# Editing a nanobody against a DUF5678 domain

The target is a DUF5678 domain-containing protein from Cyanophyceae.

Target sequence: MNLSSIDGIDIDRITYLQQQEALFEQAKPNLLEQYLGEFVAFENAVLDHDRDERKLAERIYKKYGDRDILIKQVLLRNPKFFVHI

Starting nanobody, numbered sequentially along the chain: QVQLQESGGGLVEAGGSLRLSCLGSGLASFFRSVGWFRQAPGKEREFVASIRLLSGSTNYADSVKGRFTISRDNAKNTVYLQMSSLKPEDTAVYYCAGLTFSYNPVWGQGTQVTVSS

Predicted structure:
Amino acid sequence: MNLSSIDGIDIDRITYLQQQEALFEQAKPNLLEQYLGEFVAFENAVLDHDRDERKLAERIYKKYGDRDILIKQVLLRNPKFFVHI
Amino acid sequence: QVQLQESGGGLVEAGGSLRLSCLGSGLASFFRSVGWFRQAPGKEREFVASIRLLSGSTNYADSVKGRFTISRDNAKNTVYLQMSSLKPEDTAVYYCAGLTFSYNPVWGQGTQVTVSS
């Protein structure tokens, strides 16, 4: 998916998070060993993790504020994209 | 899967006001941000406004600054767009869109806003 097509939210932040997603994918074999099924907050490395995405997102906001921090679920394969039209 | 449903569109005279709502089960839990976009006939879809659901930080297109206000009620899983001082050029289908923390977009079906002169 090309996130720039929904760029009204913040294109510079989307670009940064795409870069962090690439780093997450490079780290994924190690993350699978430790965090399979969990969500991780990721900025160059794992900052925090939780099985509950909302709880993780709330902790990340409390600690880091509005900073653009990728939150991804650690799965054996990337989930398929689902779009409601 | 989370679905977004817009409401509040309709016909209004120039200078009038409307409030659009975007409701989704779990909206406040699943989305990092929610935005409004609009598409007039024969034009490309354009950004209108967005809000970050945890912080409340907002962003607006220049064409609507000072006239439109985006807000949230996380307890009701609802985001609002208060439109004031409406102009005929605001006529469009308005779409709500959510962006998850995993950067997956979810779009609503759209609601028609028609501003008559």
């Amino acid at each position: 998916m090309n996130l720039s097509s929904i760029d009204g939210i913040d294109i510079d932040r989307i670009t940064y998070l795409q870069q962090q997603e690439a780093l997450f994918e490079q780290a994924k074999p190690n993350l699978l060993e430790q965090y399979l099924g969990e969500f991780v907050a990721f900025e160059n490395a794992v900052l925090d993790h939780d099985r509950d995405e909302r709880k993780l997102a709330e902790r990340i906001y409390k600690k880091y504020g509005d900073r653009d921090i990728l939150i991804k679920q650690v799965l054996l394969r990337n989930p398929k994209f689902f779009v409601h039209i | 899967q989370v679905q977004l449903q817009e409401s509040g569109g309709g016909l209004v005279e120039a200078g009038g006001s409307l409030r659009l709502s975007c409701l989704g089960s779990g909206l406040a839990s699943f989305f990092r941000s929610v935005g409004w976009f609009r598409q007039a006939p024969g034009k490309e879809r354009e950004f209108v406004a967005s809000i970050r659901l945890l912080s409340g930080s907002t962003n607006y297109a220049d064409s609507v600054k000072g006239r439109f206000t985006i807000s949230r009620d996380n307890a009701k899983n609802t985001v609002y767009l208060q439109m004031s001082s409406l102009k005929p050029e605001d006529t469009a289908v308005y779409y709500c869109a959510g962006l998850t923390f995993s950067y997956n977009p979810v779009w609503g079906q759209g609601t028609q806003v028609t501003v008559s002169s």

All structures and binding outcomes here are computed predictions, and none has been measured.

## 1. L54M/Y103F

The binder receives L54M/Y103F, and the predicted outcome is improved binding. In CDR2, methionine keeps leucine's contacts with target A57 and Y61 and adds E58. In CDR3, phenylalanine stays against target L17 and L70, trading L3 for I9 and D68. Dropping the hydroxyl may suit these mostly nonpolar neighbors, though neither edit is tested alone. This variant becomes the working design.

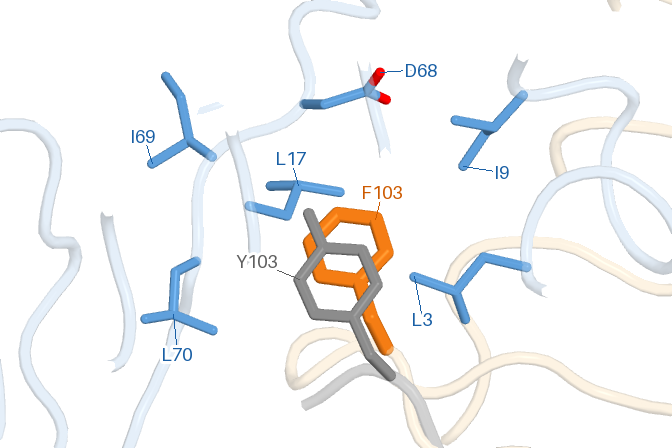
Y103F near target L3, I9, L17, D68 and L70, with the old side chain gray, the new one orange and target residues blue. Dashes in these pictures mark polar contacts in a single prediction; the text goes by what most predictions agree on, which may be fewer bonds.

## 2. S55L/L99I

Relative to the working design, S55L/L99I sharply reduces predicted binding. Binder S55 lies against target Y61 and hydrogen-bonds to D66, which a leucine side chain cannot do. Isoleucine may also fit differently where binder L99 meets target I6 and D7. The variant has no reliable modelled complex and is dropped.

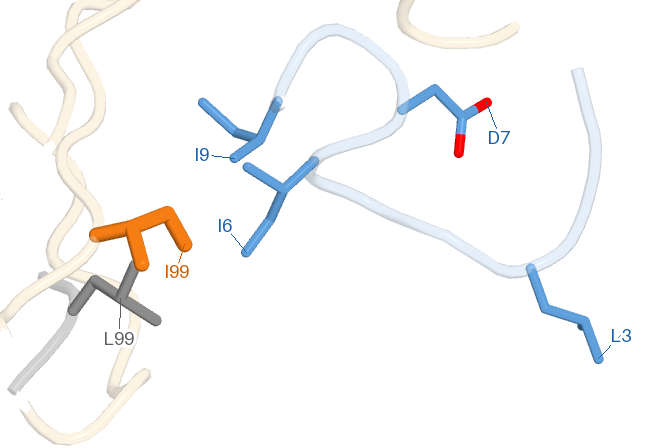
L99I near target L3, I6, D7 and I9.

## 3. S29A

As a result of S29A, predicted affinity is essentially neither gained nor lost. Serine and alanine at this CDR1 position both just graze target R54, so the hydroxyl appears dispensable. The working design keeps serine.

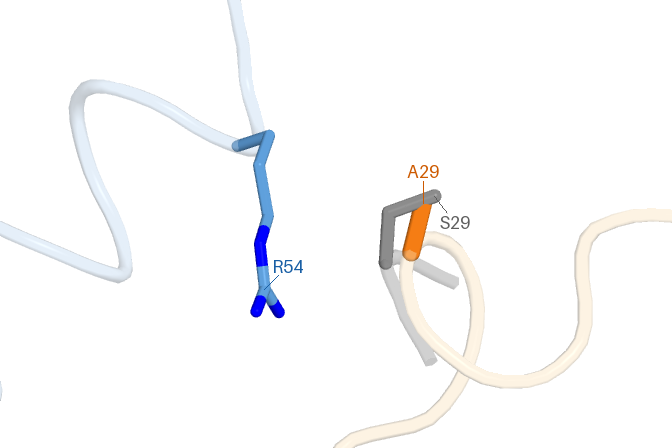
S29A beside target R54.

## 4. S50D/P105F

The S50D/P105F variant is predicted to bind about as well as the working design. At binder position 50, aspartate gives up serine's faint contact with target I6 and D7. At 105 in CDR3, phenylalanine keeps proline's contact with target I6 and reaches L3. The extra packing brings no net gain, and neither edit is kept.

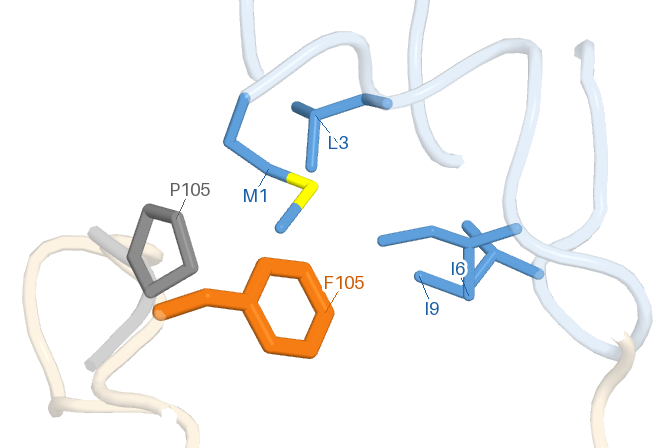
P105F near target M1, L3, I6 and I9.

## 5. S55D/F101Y

With S55D/F101Y, the computed outcome is a steep decline, and no dependable complex emerges. Aspartate at binder position 55 would put a negative charge beside target D66. Binder F101 rests on target A57 and I71, with a backbone hydrogen bond to I71, and these nonpolar side chains may not welcome a hydroxyl. Both edits are discarded.

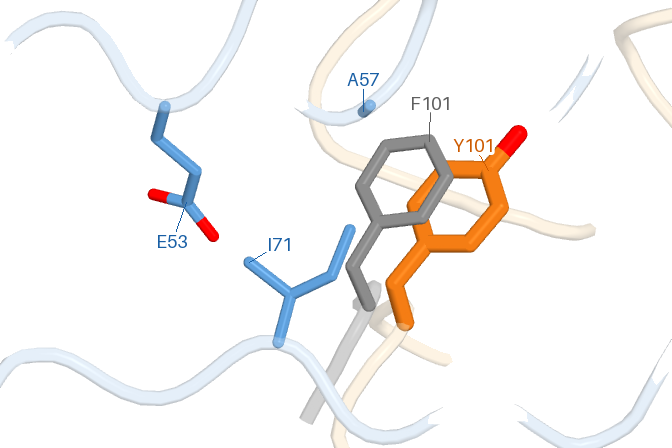
F101Y near target E53, A57 and I71.

## 6. S29G

Introducing S29G reduces predicted binding. Glycine brushes target R54 just as serine does, so the contacts do not explain the decline. Since alanine is tolerated, extra flexibility in CDR1 is a possible cause. Serine stays.

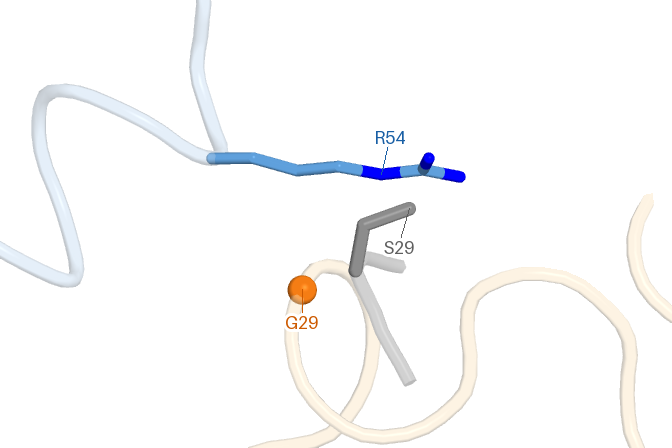
S29G beside target R54.

## 7. S102Y

As a result of S102Y, much of the predicted affinity is lost. Binder S102 hydrogen-bonds to the backbone of target I71, whereas the tyrosine variant cannot be placed on the target with confidence. A large ring probably does not fit so close to this strand, and the edit is rejected.

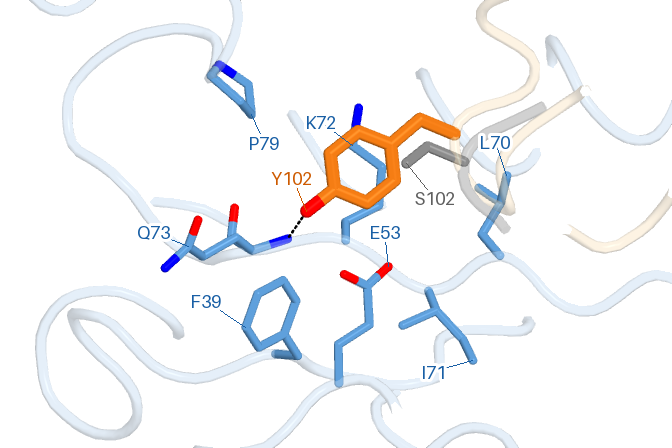
S102Y near target L70, I71 and K72.

## 8. S33P/S50Y

The S33P/S50Y variant is a far weaker predicted binder than the working design, with no trustworthy binding geometry. Proline removes the hydrogen bond from binder S33 to target D7 and constrains CDR1. Tyrosine adds bulk where binder S50 only skims target I6 and D7. Either could be responsible, and neither is kept.

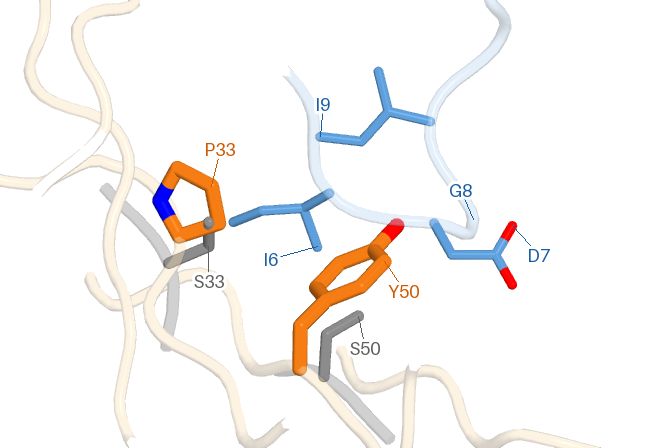
S33P/S50Y near target I6, D7, G8 and I9.

## 9. S57G/S102N/F103L

The binder receives S57G/S102N/F103L, and predicted binding declines severely. Glycine removes the side chain that bonds to target D66, asparagine enlarges the serine bonded to target I71, and leucine replaces the ring against target I9, L17, D68 and L70. No reliable complex shows which matters most. The working design stands.

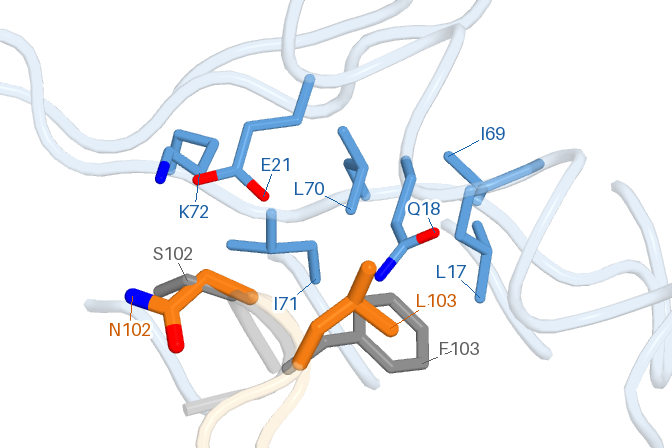
S102N/F103L near target L17, I69, L70 and I71.

## 10. S55R/P105F

Relative to the working design, S55R/P105F greatly reduces computed binding and leaves the complex unresolved. P105F, beside target I6, is tolerated in variant 4, so suspicion falls on S55R. Although its charge complements target D66, arginine may be too long for serine's place beside target Y61. The pair is dropped.

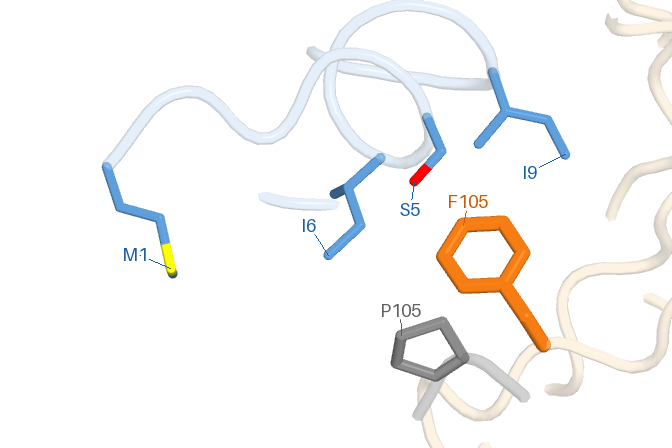
P105F near target M1, S5, I6 and I9.

## 11. S29H/S33N/S50R

As a result of S29H/S33N/S50R, predicted affinity falls. Binder H29 gains packing and a hydrogen bond with target R54, but N33 loses serine's bond to target D7. Binder R50 only grazes target G8 and I9, in place of I6 and D7. The new bond apparently cannot offset the other changes, and the variant is set aside.

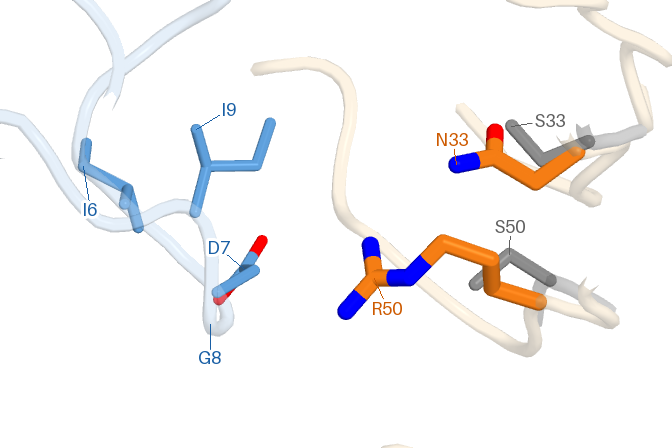
S33N/S50R near target I6, D7, G8 and I9.

## 12. S50T/S102T

The S50T/S102T variant is expected to be a much weaker binder than the working design, and its position on the target is uncertain. Both threonines keep a hydroxyl but add a methyl group, near target I6 and D7 at position 50 and target I71 at 102. Crowding at 102 would agree with the tyrosine and asparagine variants, though this pair does not isolate it. Both serines stay.

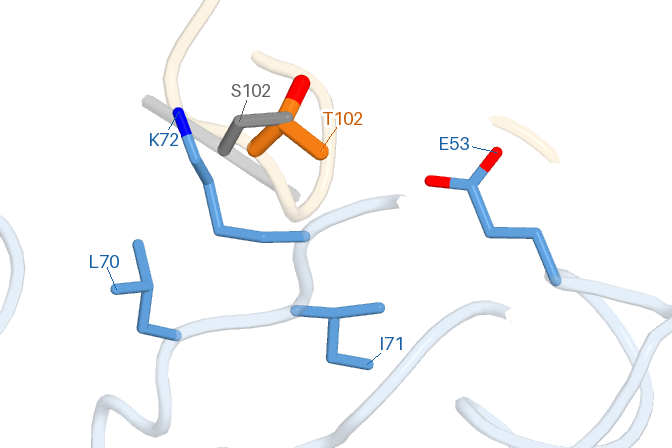
S102T near target E53, L70, I71 and K72.

## 13. R32S/F101W/F103G

With R32S/F101W/F103G, the predicted outcome is a large decline, without a credible complex. Serine cannot make binder R32's salt bridges to target D7 and D68. Tryptophan enlarges the ring against target A57 and I71, while glycine removes the ring against L17 and L70. Any of these could contribute, and all are discarded.

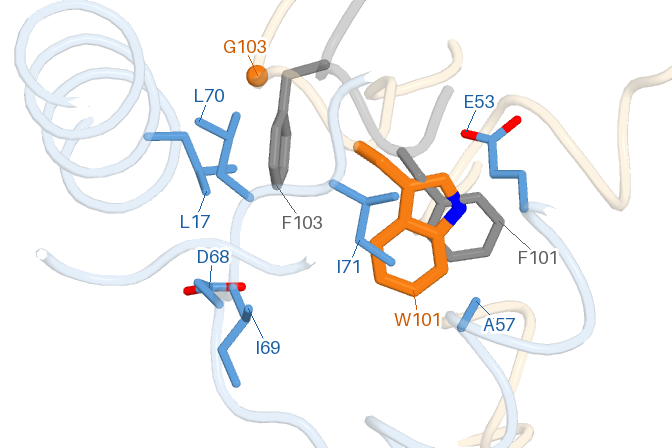
F101W/F103G near target L17, A57, L70 and I71.

## 14. M54F/F101Y/F103Y

Introducing M54F/F101Y/F103Y strongly reduces predicted binding, and no convincing arrangement remains. Phenylalanine puts a rigid ring where binder M54 meets target A57, E58 and Y61. F103Y merely restores the starting residue, while F101Y, against target A57 and I71, recurs from variant 5. That makes tyrosine at 101 suspect without proving it harmful. The working design is unchanged.

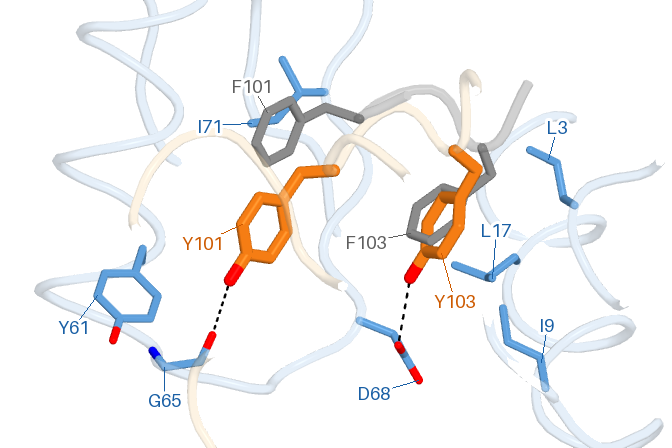
F101Y/F103Y near target I9, L17, Y61, D68 and I71.

## 15. G35A/S57P/L99R

As a result of G35A/S57P/L99R, computed affinity drops steeply, and the complex cannot be modelled reliably. Alanine adds bulk near target I6, and proline removes serine's hydrogen bond to target D66. Arginine brings a charge where binder L99 lies against target I6 and D7. The effects cannot be separated, and none of the edits is kept.

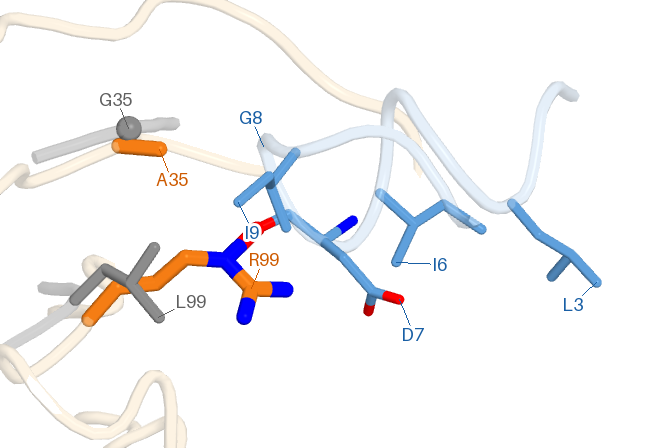
G35A/L99R near target I6, D7, G8 and I9.

## 16. F30H/M54L/P105R

The F30H/M54L/P105R variant is a stronger predicted binder than the working design. Binder R105 exchanges proline's contact with target I6 for a salt bridge to D7. Binder H30 lightly touches target E53, where phenylalanine had no consistent partner, and L54 keeps methionine's contacts with target A57, E58 and Y61.

The salt bridge is a plausible source of the gain, but it is not isolated. Binder S102 loses its hydrogen bond to target I71, suggesting that small size matters more there than the bond. This variant becomes the working design.

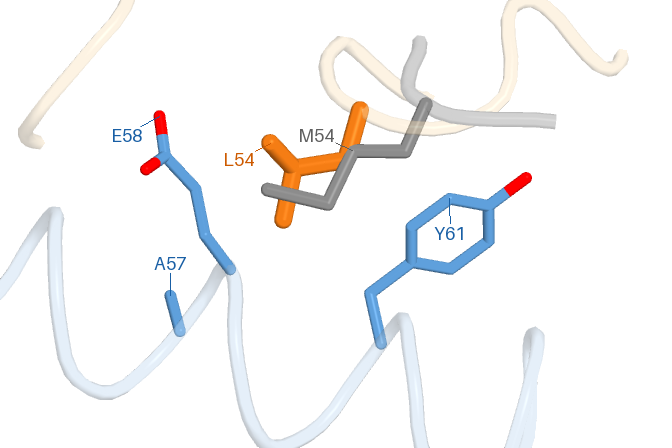
M54L near target A57, E58 and Y61.

## 17. S55D/N104F

The binder receives S55D/N104F, and the predicted outcome is a severe decline, with no well-defined complex. Aspartate again replaces the serine bonded to target D66, risking repulsion. Phenylalanine adds bulk where binder N104 brushes target F81 through H84. Neither edit is retained.

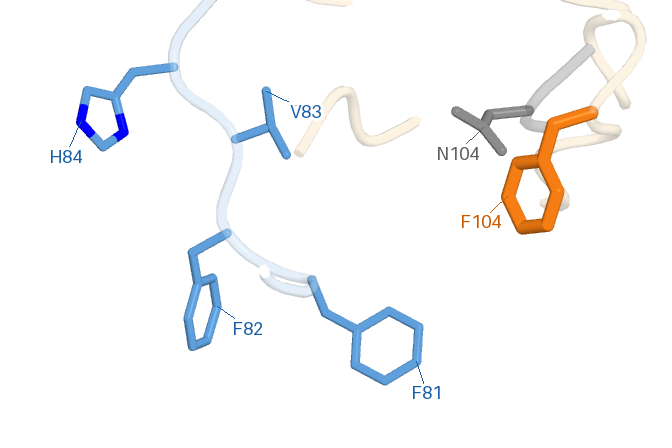
N104F near target F81, F82, V83 and H84.

## 18. F31I

Relative to the working design, F31I improves predicted binding. Neither side chain at this CDR1 position makes lasting contact with the target. However, binder H30 now hydrogen-bonds to target E53, and binder F101 also rests against E53. The smaller residue may act indirectly, letting its neighbors settle closer. The edit is kept.

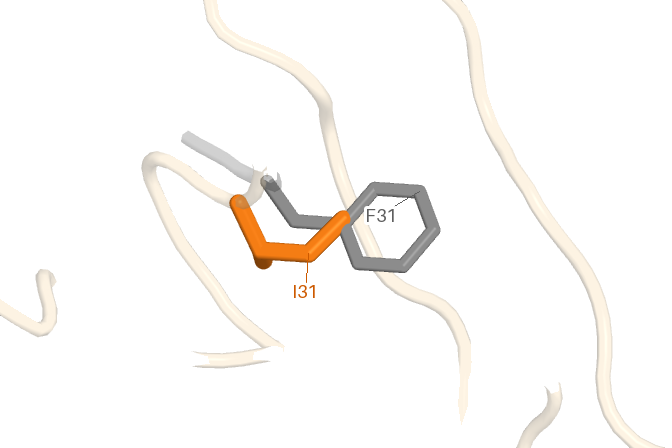
F31I, with no target residue close enough to draw.

## What the target favors

Variant 18 is the best design overall. It carries F30H/F31I/Y103F/P105R, has a confidently modelled interface, and is predicted to bind far better than the start.

Final sequence: QVQLQESGGGLVEAGGSLRLSCLGSGLASHIRSVGWFRQAPGKEREFVASIRLLSGSTNYADSVKGRFTISRDNAKNTVYLQMSSLKPEDTAVYYCAGLTFSFNRVWGQGTQVTVSS

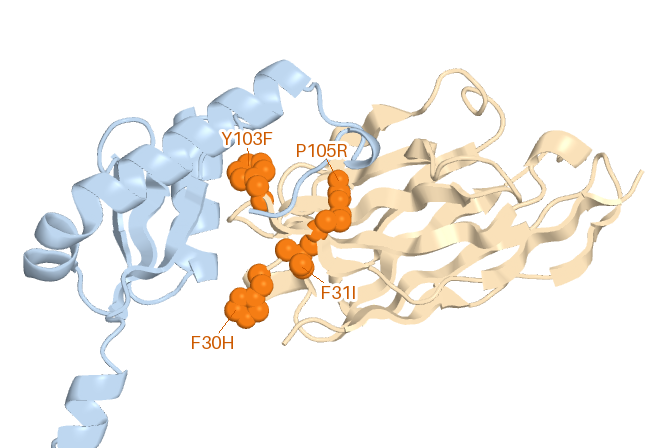
The final complex, with the target pale blue, the binder pale orange and side chains that differ from the start as orange spheres.

The predictions favor a binder that combines nonpolar packing with partners for the target's acidic residues. Phenylalanines at binder positions 101 and 103 cover target A57 and I71, and L17 and L70, respectively. Leucine or methionine at 54 suits target A57, E58 and Y61. Binder R32 pairs with target D68, R52 with D66 and D68, and R105 with D7. Binder S55 and S57 offer small hydroxyl side chains to target D66, while H30 bonds to target E53, apparently helped by isoleucine at 31.

The clearest things to avoid are tyrosine at binder position 102 and glycine at 29, each unfavorable alone. The predictions also discourage other larger residues at 102, replacing S55, and enlarging F101, although that evidence comes only from combined edits.